The binder covers a patch of the Caenorhabditis elegans protein dbl-1 where a helical stretch, rich in aspartate and tryptophan, lies beside strands bearing tyrosines and other largely nonpolar side chains. The binder is an antibody Fv. Its complexes with the target are modeled, and every binding outcome is a prediction drawn from those models.

Target sequence: RKNRKKGRKHHNTEAESNLCRRTDFYVDFDDLNWQDWIMAPKGYDAYQCQGSCPNPMPAQLNATNHAIIQSLLHSLRPDEVPPPCCVPTETSPLSILYMDVDKVIVIREYADMRVESCGCR

Starting design: VH: EVQLVQSGAEVKKPGASVKVSCKASGYTFRAHPMHWVRQAPGQGLEWIGGILVFLDNAFYRRKFQGRVTMTADTSTSTVYMELSSLRSEDTAVYYCARESSPTTKDLGYWGQGTLVTVSS VL: DVQVTQSPSSLSASVGDRVTITCRSSQSLLNSRGINRLSWYLHKPGKAPQLLIYEGSNRASGVPDRFSGSGSGTDFTLTISSLQPEDFATYYCQQDNQRPFTFGQGTKVEIK

This is the structural model for those sequences.
Amino acid sequence: RKNRKKGRKHHNTEAESNLCRRTDFYVDFDDLNWQDWIMAPKGYDAYQCQGSCPNPMPAQLNATNHAIIQSLLHSLRPDEVPPPCCVPTETSPLSILYMDVDKVIVIREYADMRVESCGCR
Amino acid sequence: EVQLVQSGAEVKKPGASVKVSCKASGYTFRAHPMHWVRQAPGQGLEWIGGILVFLDNAFYRRKFQGRVTMTADTSTSTVYMELSSLRSEDTAVYYCARESSPTTKDLGYWGQGTLVTVSS
Amino acid sequence: DVQVTQSPSSLSASVGDRVTITCRSSQSLLNSRGINRLSWYLHKPGKAPQLLIYEGSNRASGVPDRFSGSGSGTDFTLTISSLQPEDFATYYCQQDNQRPFTFGQGTKVEIK
Repeated sequence: RKNRKKGRKHHNTEAESNLCRRTDFYVDFDDLNWQDWIMAPKGYDAYQCQGSCPNPMPAQLNATNHAIIQSLLHSLRPDEVPPPCCVPTETSPLSILYMDVDKVIVIREYADMRVESCGCR
Repeated sequence: EVQLVQSGAEVKKPGASVKVSCKASGYTFRAHPMHWVRQAPGQGLEWIGGILVFLDNAFYRRKFQGRVTMTADTSTSTVYMELSSLRSEDTAVYYCARESSPTTKDLGYWGQGTLVTVSS
Repeated sequence: DVQVTQSPSSLSASVGDRVTITCRSSQSLLNSRGINRLSWYLHKPGKAPQLLIYEGSNRASGVPDRFSGSGSGTDFTLTISSLQPEDFATYYCQQDNQRPFTFGQGTKVEIK
């Protein structure tokens, strides 16, 4: 989210911009040297989760009851209880094309390859 | 630390099959390919093939095509190499090996080797 | 298939000698990122192979300074600047630029 106006205003979309969210993350299979095993794609948008899970917990962060309780206890005892983590809440598969041992081209679907949404857990 | 521990030596007759195991520890098993390399007596090193465990996708050198199968068991962190229709020239020490780091292809970690002897 | 050929097949040397082994590839081993996909291994009977040099010229962790790799593309050299008693072994180059990955025939370094 970026709603930028002329000149610097305040506030505070900064607190909201630090909230748990999905951000860009591209996976290039060449960086893993997996190109030896994959015909297509060469890479894909995997996305990632970044940001904080603050107290009070905003409703948009889709926190579990466990995460809400953990957030409250963190506010009471920050040195003993960590805040909840920003993690994927929904994922989707990726289809990968490769040549099998019989030289047949195969398309196979691999679950949980792409992040669709993030939340506090 | 990364460790690759292979099954023990095997003696087989021509035409039989052998299945060698390679139990991995000390790293995220699914994240890395596992390679198999052999050395027959008096011969050099020979790459047989490999399996990228993440995809459950194997590649074999052509001379072994149809006789070799590589599989992985993620519950035990073990890769298997099965070689069928054994011939006397398949007598060799068989090694499993993994790349040195998650993003390289050079083979820095090796199992201790498994001697397979094929004799009539 | 990419062929890699070592020279010589064997050599005899004394402790302290400088040893040079060459590896020639039928195709360039320089990948799209400018990295040479050539490794050198040491192999002694009864032991697993040991990585010495990776990516053409980088010494693997724990490998003594006397081992060095050089070359690029199709021609590569392993040099042992001062041979030690533990260096009598068979040496292999290997390419991993293209499947199937292939080893050289080996160079046996023997005590004179």

Numbering runs sequentially along each chain. Binder residues are marked heavy-chain or light-chain, and all others belong to the target.

## Step 1: CDR-H2

What happens on changing heavy-chain Leu52 to Asn, where the leucine rests against the target's Trp34 and Trp37?

Predicted binding is improved, and the substitution is kept. Asparagine touches the same tryptophans, while heavy-chain Asp56 gains a salt bridge to Arg108 and light-chain Arg99 reaches Trp37. Heavy-chain Pro33 and Asn57 loosen their hold on Trp37. The benefit may come from this resettling of the surrounding loops.

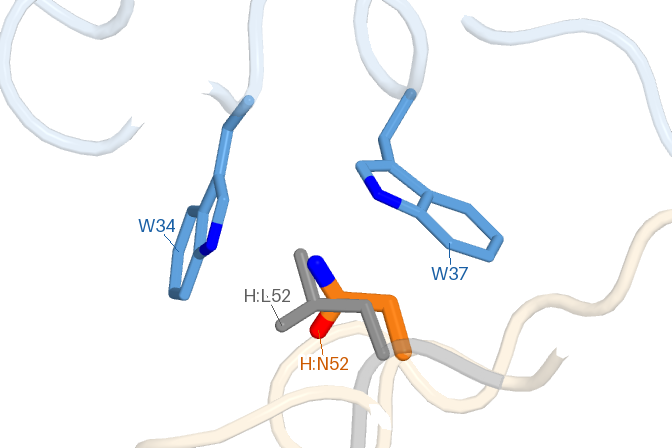
Heavy-chain Leu52 to Asn, with the old side chain gray, the new one orange, and target Trp34 and Trp37 blue. Dashes in these pictures mark polar contacts in a single prediction; the text counts only contacts that most of the models share.

## Step 2: CDR-H1 and CDR-H2

How do heavy-chain Ala31 to Ile, Asn52 to Ile and Leu55 to Tyr fare together? The alanine grazes Trp34, and the asparagine meets Trp34 and Trp37. The leucine contacts Trp37, Ile38 and Tyr110, and its backbone hydrogen-bonds to Arg108 and Tyr110.

The variant comes out far behind in the prediction and is dropped. It cannot be placed reliably on the target, so contacts offer no explanation. Crowding near the tryptophans is one possibility.

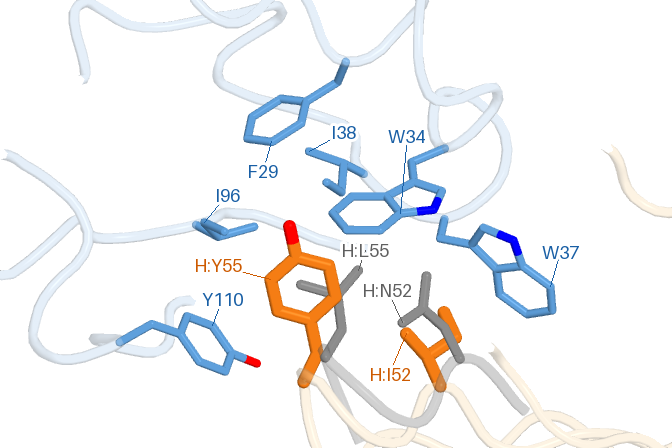
Heavy-chain Leu55 to Tyr and Asn52 to Ile, with target residues including Trp34, Trp37, Ile38 and Tyr110.

## Step 3: Both chains

What follows from heavy-chain Pro33 to Lys, heavy-chain Asn57 to Ile and light-chain Arg99 to Leu? The proline skims Trp34 and Trp37, and the asparagine touches Tyr98 and hydrogen-bonds to the Met99 backbone. The arginine lies against Asp36 and Trp37, hydrogen-bonding to the Asp36 backbone.

Computed binding goes up slightly, and all three carry forward. Lysine hydrogen-bonds to the Leu32 backbone and leans on Trp37, while isoleucine stays on Tyr98 and leucine on Asp36. Lysine's reach may help, but its share cannot be separated from the others.

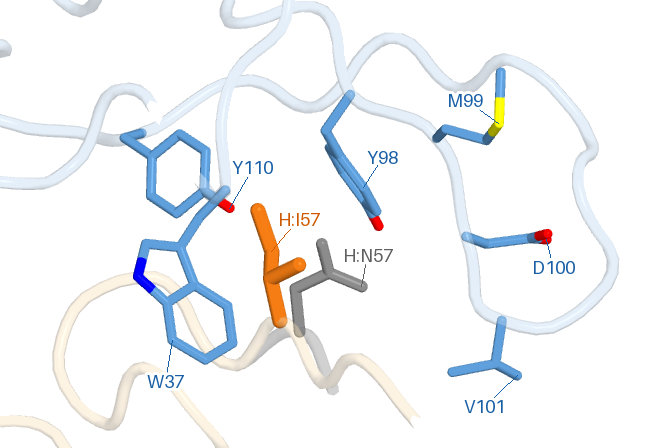
Heavy-chain Asn57 to Ile, near target Trp37, Tyr98 and Met99.

## Step 4: CDR-H3 and CDR-L3

What about heavy-chain Thr103 to Ser, heavy-chain Leu107 to Ile and light-chain Asn97 to Tyr? Only the threonine has a steady contact, a hydrogen bond from its backbone to Asn33.

The set is predicted to be slightly beneficial and joins the best design so far. Serine keeps that bond, isoleucine makes no lasting contact, and tyrosine brushes Asp36. Light-chain Leu99 gains contact with Trp37 as heavy-chain His35 loses it. These shifts do not clearly explain the gain.

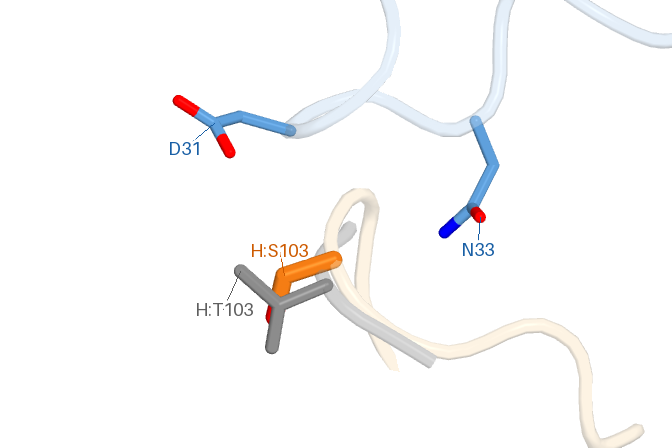
Heavy-chain Thr103 to Ser, beside target Asp31 and Asn33.

## Step 5: Two aromatics and an amide

How does the design respond to heavy-chain Leu55 to Trp, with light-chain Arg33 to Asn and Leu99 to Tyr? The heavy-chain leucine touches Trp34 and Tyr110. The arginine forms salt bridges with Asp28, Asp30 and Asp31, and the light-chain leucine covers Asp36 and Trp37.

Predicted binding is reduced, so none is kept. Tryptophan spreads over Phe29, Trp34, Ile38, Ile96, Tyr110 and Met113, but the position's backbone bond to Arg108 disappears. Asparagine gives up the salt bridges, and tyrosine adds a hydrogen bond to Trp37. The bulky tryptophan may shift its loop, though no substitution is isolated here.

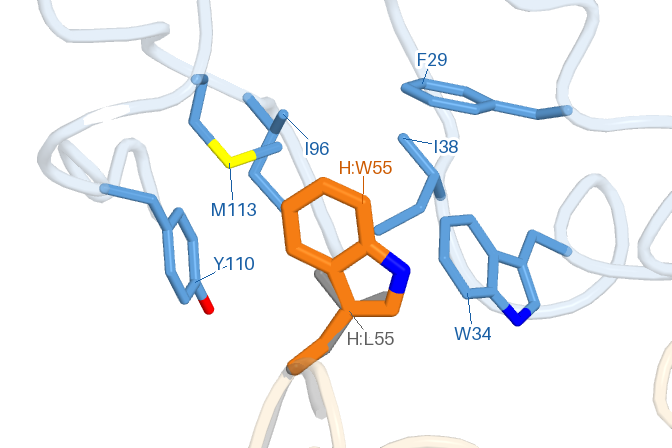
Heavy-chain Leu55 to Trp, among target Phe29, Trp34, Ile38, Ile96, Tyr110 and Met113.

## Step 6: Along the helical stretch

What comes of heavy-chain Asn52 to Met, heavy-chain Thr104 to Leu and light-chain Arg33 to Asn? The old residues respectively touch Trp37, graze Asn33, and pair with Asp28, Asp30 and Asp31.

Predicted binding is essentially unchanged, and the best design so far stands. Methionine reaches Trp34 as well as Trp37, leucine still only grazes Asn33, and the salt bridges vanish. The effects may each be small, or they may cancel.

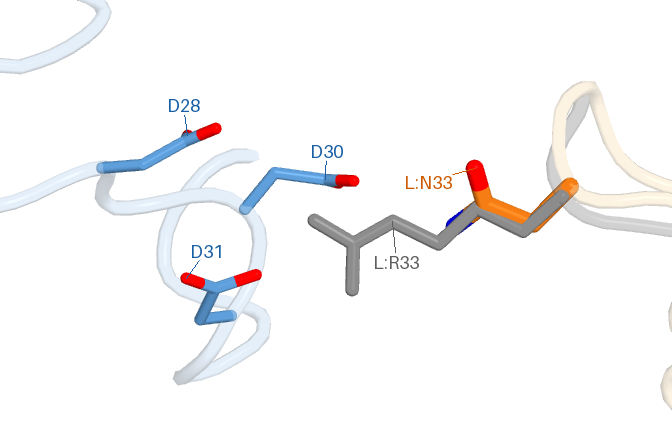
Light-chain Arg33 to Asn, facing target Asp28, Asp30 and Asp31.

## Step 7: The light chain

Do light-chain Arg33 to Lys, Leu99 to Phe and Phe101 to Trp make a difference? The arginine pairs with the same aspartate cluster, the leucine rests on Asp36 and Trp37, and the phenylalanine has no stable contact.

Together they are predicted to be neutral and are not adopted. Lysine bridges to Asp30 and Asp31, the new phenylalanine inherits leucine's partners, and tryptophan finds no steady partner. Preserving charge and nonpolar character probably leaves this side working much as before.

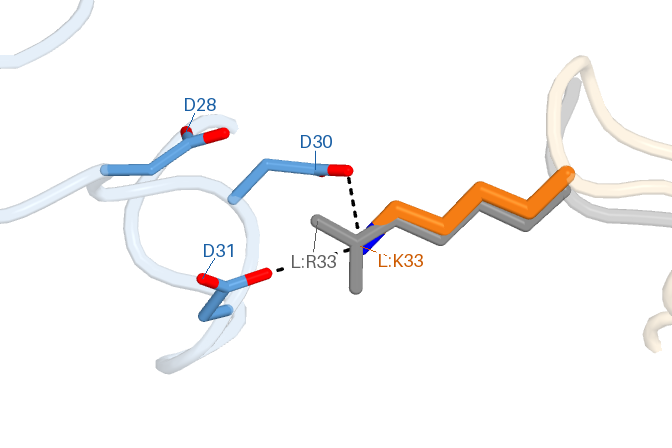
Light-chain Arg33 to Lys, with target Asp28, Asp30 and Asp31.

## Step 8: CDR-H2 and CDR-H3

Where do heavy-chain Ile51 to Trp, Asn52 to Leu and Pro102 to Gln lead? The isoleucine skims Trp37, the asparagine sits against it, and the proline's backbone hydrogen-bonds to Asn33.

The variant comes out level in the prediction and is set aside. Tryptophan remains marginal, leucine touches Trp34 and Trp37, and glutamine retains the backbone bond. Since this reverses step 1 without evident cost, asparagine's advantage seems to depend on the surrounding residues.

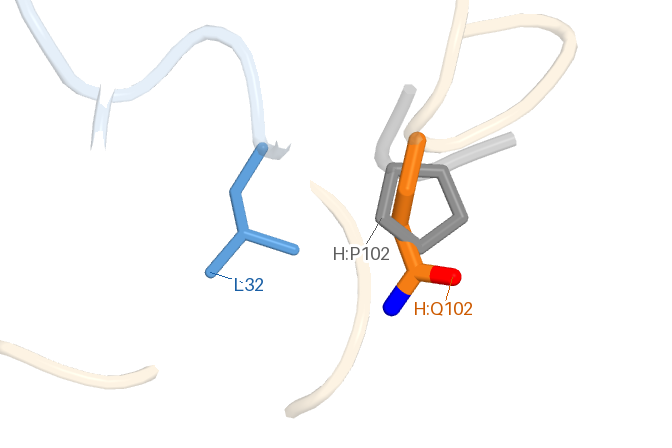
Heavy-chain Pro102 to Gln, next to target Leu32.

## Step 9: CDR-L1 and CDR-L3

What if light-chain Arg33 to Lys and Leu99 to Phe come with light-chain Gln98 to Ser? The arginine meets the aspartate cluster, the leucine covers Asp36 and Trp37, and the glutamine just reaches Asp36.

Computed binding holds about steady, and nothing carries forward. Lysine now bridges only to Asp31, phenylalanine covers Asp36 and Trp37, and serine has no lasting contact. The full set of salt bridges appears unnecessary.

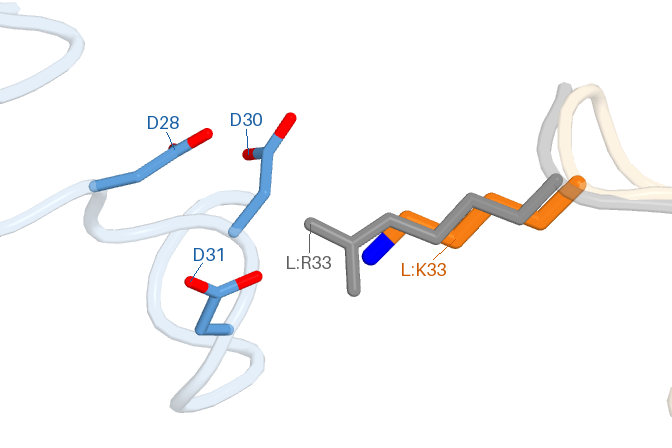
Light-chain Arg33 to Lys, opposite target Asp28, Asp30 and Asp31.

## Step 10: A charge in CDR-L3

How does light-chain Leu99 to Lys fare alone, given that leucine lies on the acidic Asp36 and on Trp37?

It is predicted to be harmless but no help, so leucine stays. Lysine touches Asp36 and hydrogen-bonds to its backbone, but forms no salt bridge and leaves Trp37. A polar contact seems to replace a nonpolar one of similar worth.

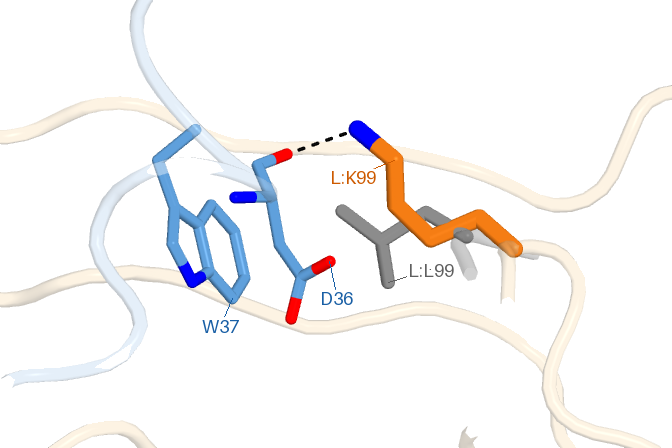
Light-chain Leu99 to Lys, beside target Asp36 and Trp37.

## Step 11: Two tryptophans and a serine

What results from heavy-chain Ile57 to Trp, heavy-chain Lys105 to Ser and light-chain Arg33 to Trp? The isoleucine rests on Tyr98, the lysine touches Asn33 and forms a salt bridge with Asp36, and the arginine engages the aspartate cluster.

Computed binding goes down sharply, and the set is discarded. The heavy-chain tryptophan contacts Tyr98 and Val106, serine hydrogen-bonds to Asn33, and the light-chain tryptophan merely brushes Asp31. The salt bridges of both replaced basic residues are gone, as is that between heavy-chain Asp56 and Arg108. Removing positive charge opposite an acidic surface is a plausible cause, though added bulk could also contribute.

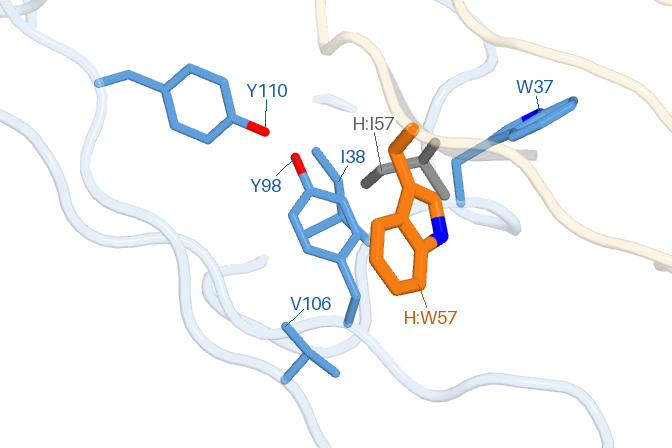
Heavy-chain Ile57 to Trp, with target residues including Trp37, Tyr98 and Val106.

## Step 12: A methyl group in CDR-H3

Does heavy-chain Thr104 to Ser matter, where threonine lightly touches Asn33?

Predicted binding is about the same, and threonine remains. Serine touches Asn33 just as lightly, suggesting that threonine's methyl group contributes little.

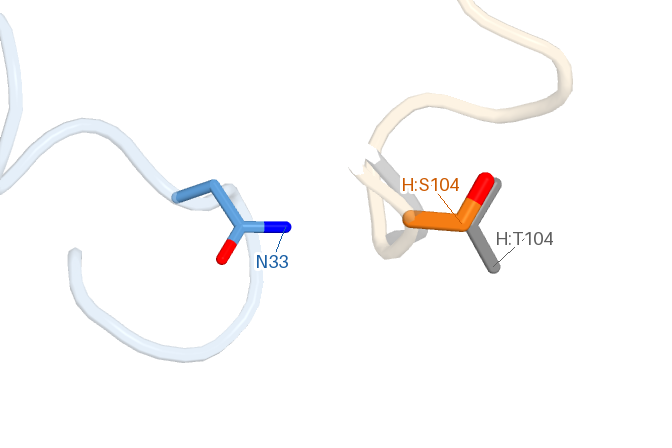
Heavy-chain Thr104 to Ser, near target Asn33.

## Step 13: Larger heavy-chain residues

What is the effect of heavy-chain Asp56 to Tyr, Ala58 to Phe and Pro102 to Leu? The aspartate pairs with Arg108, the alanine grazes Trp37 and Val101, and the proline's backbone bonds to Asn33.

The combination is predicted to be neutral and is not kept. Tyrosine loses the salt bridge, phenylalanine remains peripheral, and leucine preserves the backbone bond. Heavy-chain Gln65 gains a hydrogen bond to Asp102. The salt bridge is apparently either dispensable or compensated.

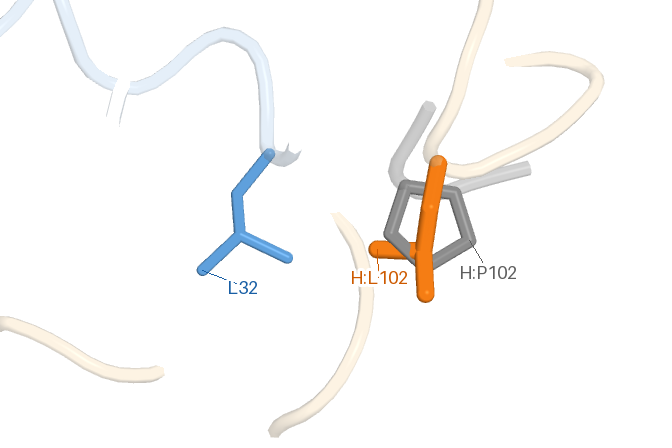
Heavy-chain Pro102 to Leu, alongside target Leu32.

## Step 14: CDR-L1

What does light-chain Arg33 to Asn do by itself, replacing the salt-bridge partner of Asp28, Asp30 and Asp31?

The prediction puts it level with the best design so far, which keeps its arginine. Asparagine makes no steady contact, so these salt bridges seem to add little, perhaps because water competes for the charges. This points toward the accompanying substitutions as the source of the loss in step 5.

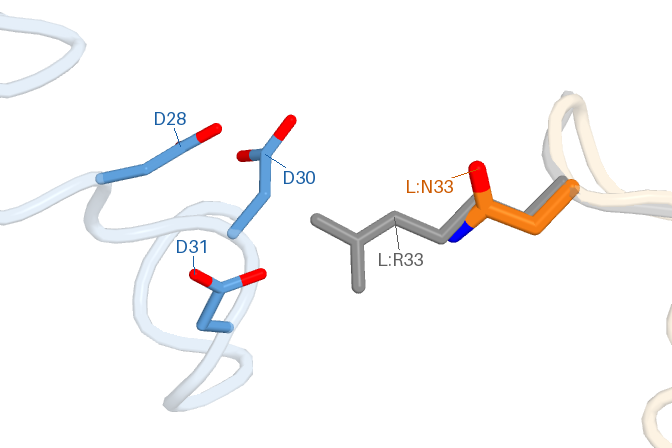
Light-chain Arg33 to Asn, shown with target Asp28, Asp30 and Asp31.

## Step 15: A charge in CDR-H2

How does heavy-chain Leu55 to Arg fare? The leucine sits against Trp34 and Tyr110, with its backbone hydrogen-bonded to Arg108 and Tyr110.

The substitution is predicted to be strongly deleterious and is rejected. No dependable binding geometry emerges. A charged side chain probably suits this nonpolar site poorly, and since the tyrosine and tryptophan variants also fall behind, size may matter too.

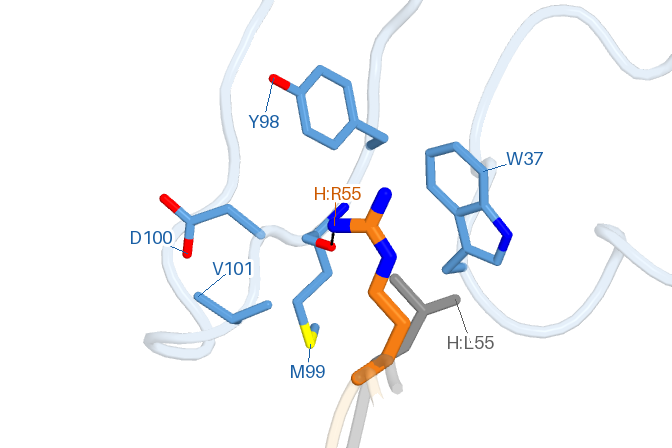
Heavy-chain Leu55 to Arg, with the old binder overlaid on the new pose, near target Trp37, Tyr98, Met99, Asp100 and Val101.

## The overall best design

The design from step 4 ranks highest and comes out far ahead of the start in the prediction, with a confidently modeled interface. It carries heavy-chain Lys33, Asn52, Ile57, Ser103 and Ile107, and light-chain Tyr97 and Leu99.

Its sequence: VH: EVQLVQSGAEVKKPGASVKVSCKASGYTFRAHKMHWVRQAPGQGLEWIGGINVFLDIAFYRRKFQGRVTMTADTSTSTVYMELSSLRSEDTAVYYCARESSPSTKDIGYWGQGTLVTVSS VL: DVQVTQSPSSLSASVGDRVTITCRSSQSLLNSRGINRLSWYLHKPGKAPQLLIYEGSNRASGVPDRFSGSGSGTDFTLTISSLQPEDFATYYCQQDYQLPFTFGQGTKVEIK

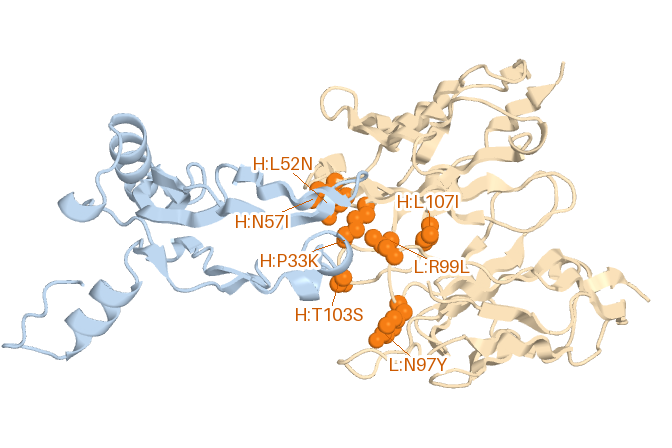
The whole final complex, with the target pale blue, the binder pale orange, and side chains that differ from the start as orange spheres.

## What this target wants

The predictions favor an interface centered on CDR-H2, covering Trp34, Trp37 and the neighboring strands. The clearest preference is for a moderately sized nonpolar residue at heavy-chain position 55, where leucine meets Trp34 and Tyr110. Around it, heavy-chain Phe54 covers Trp34 and Met113, heavy-chain Ile57 meets Tyr98, and heavy-chain Asn52 and Phe59 touch Trp37. That asparagine is favored in the starting design, although leucine and methionine are tolerated in later combinations.

Along the acidic helical stretch, the favored design uses heavy-chain Lys33 to reach the Leu32 backbone and heavy-chain Lys105 to pair with Asp36, though neither is tested alone. Heavy-chain positions 102 and 103 bond to Asn33 through their backbones and accept different side chains. Light-chain position 99 accepts leucine, phenylalanine or lysine, and light-chain position 33 need not be charged.

The predictions argue against arginine at heavy-chain position 55 and, less directly, against large aromatics there. They also disfavor removing heavy-chain Lys105 while placing tryptophans at heavy-chain position 57 and light-chain position 33. A side chain that touches more of the target does not by itself improve predicted binding.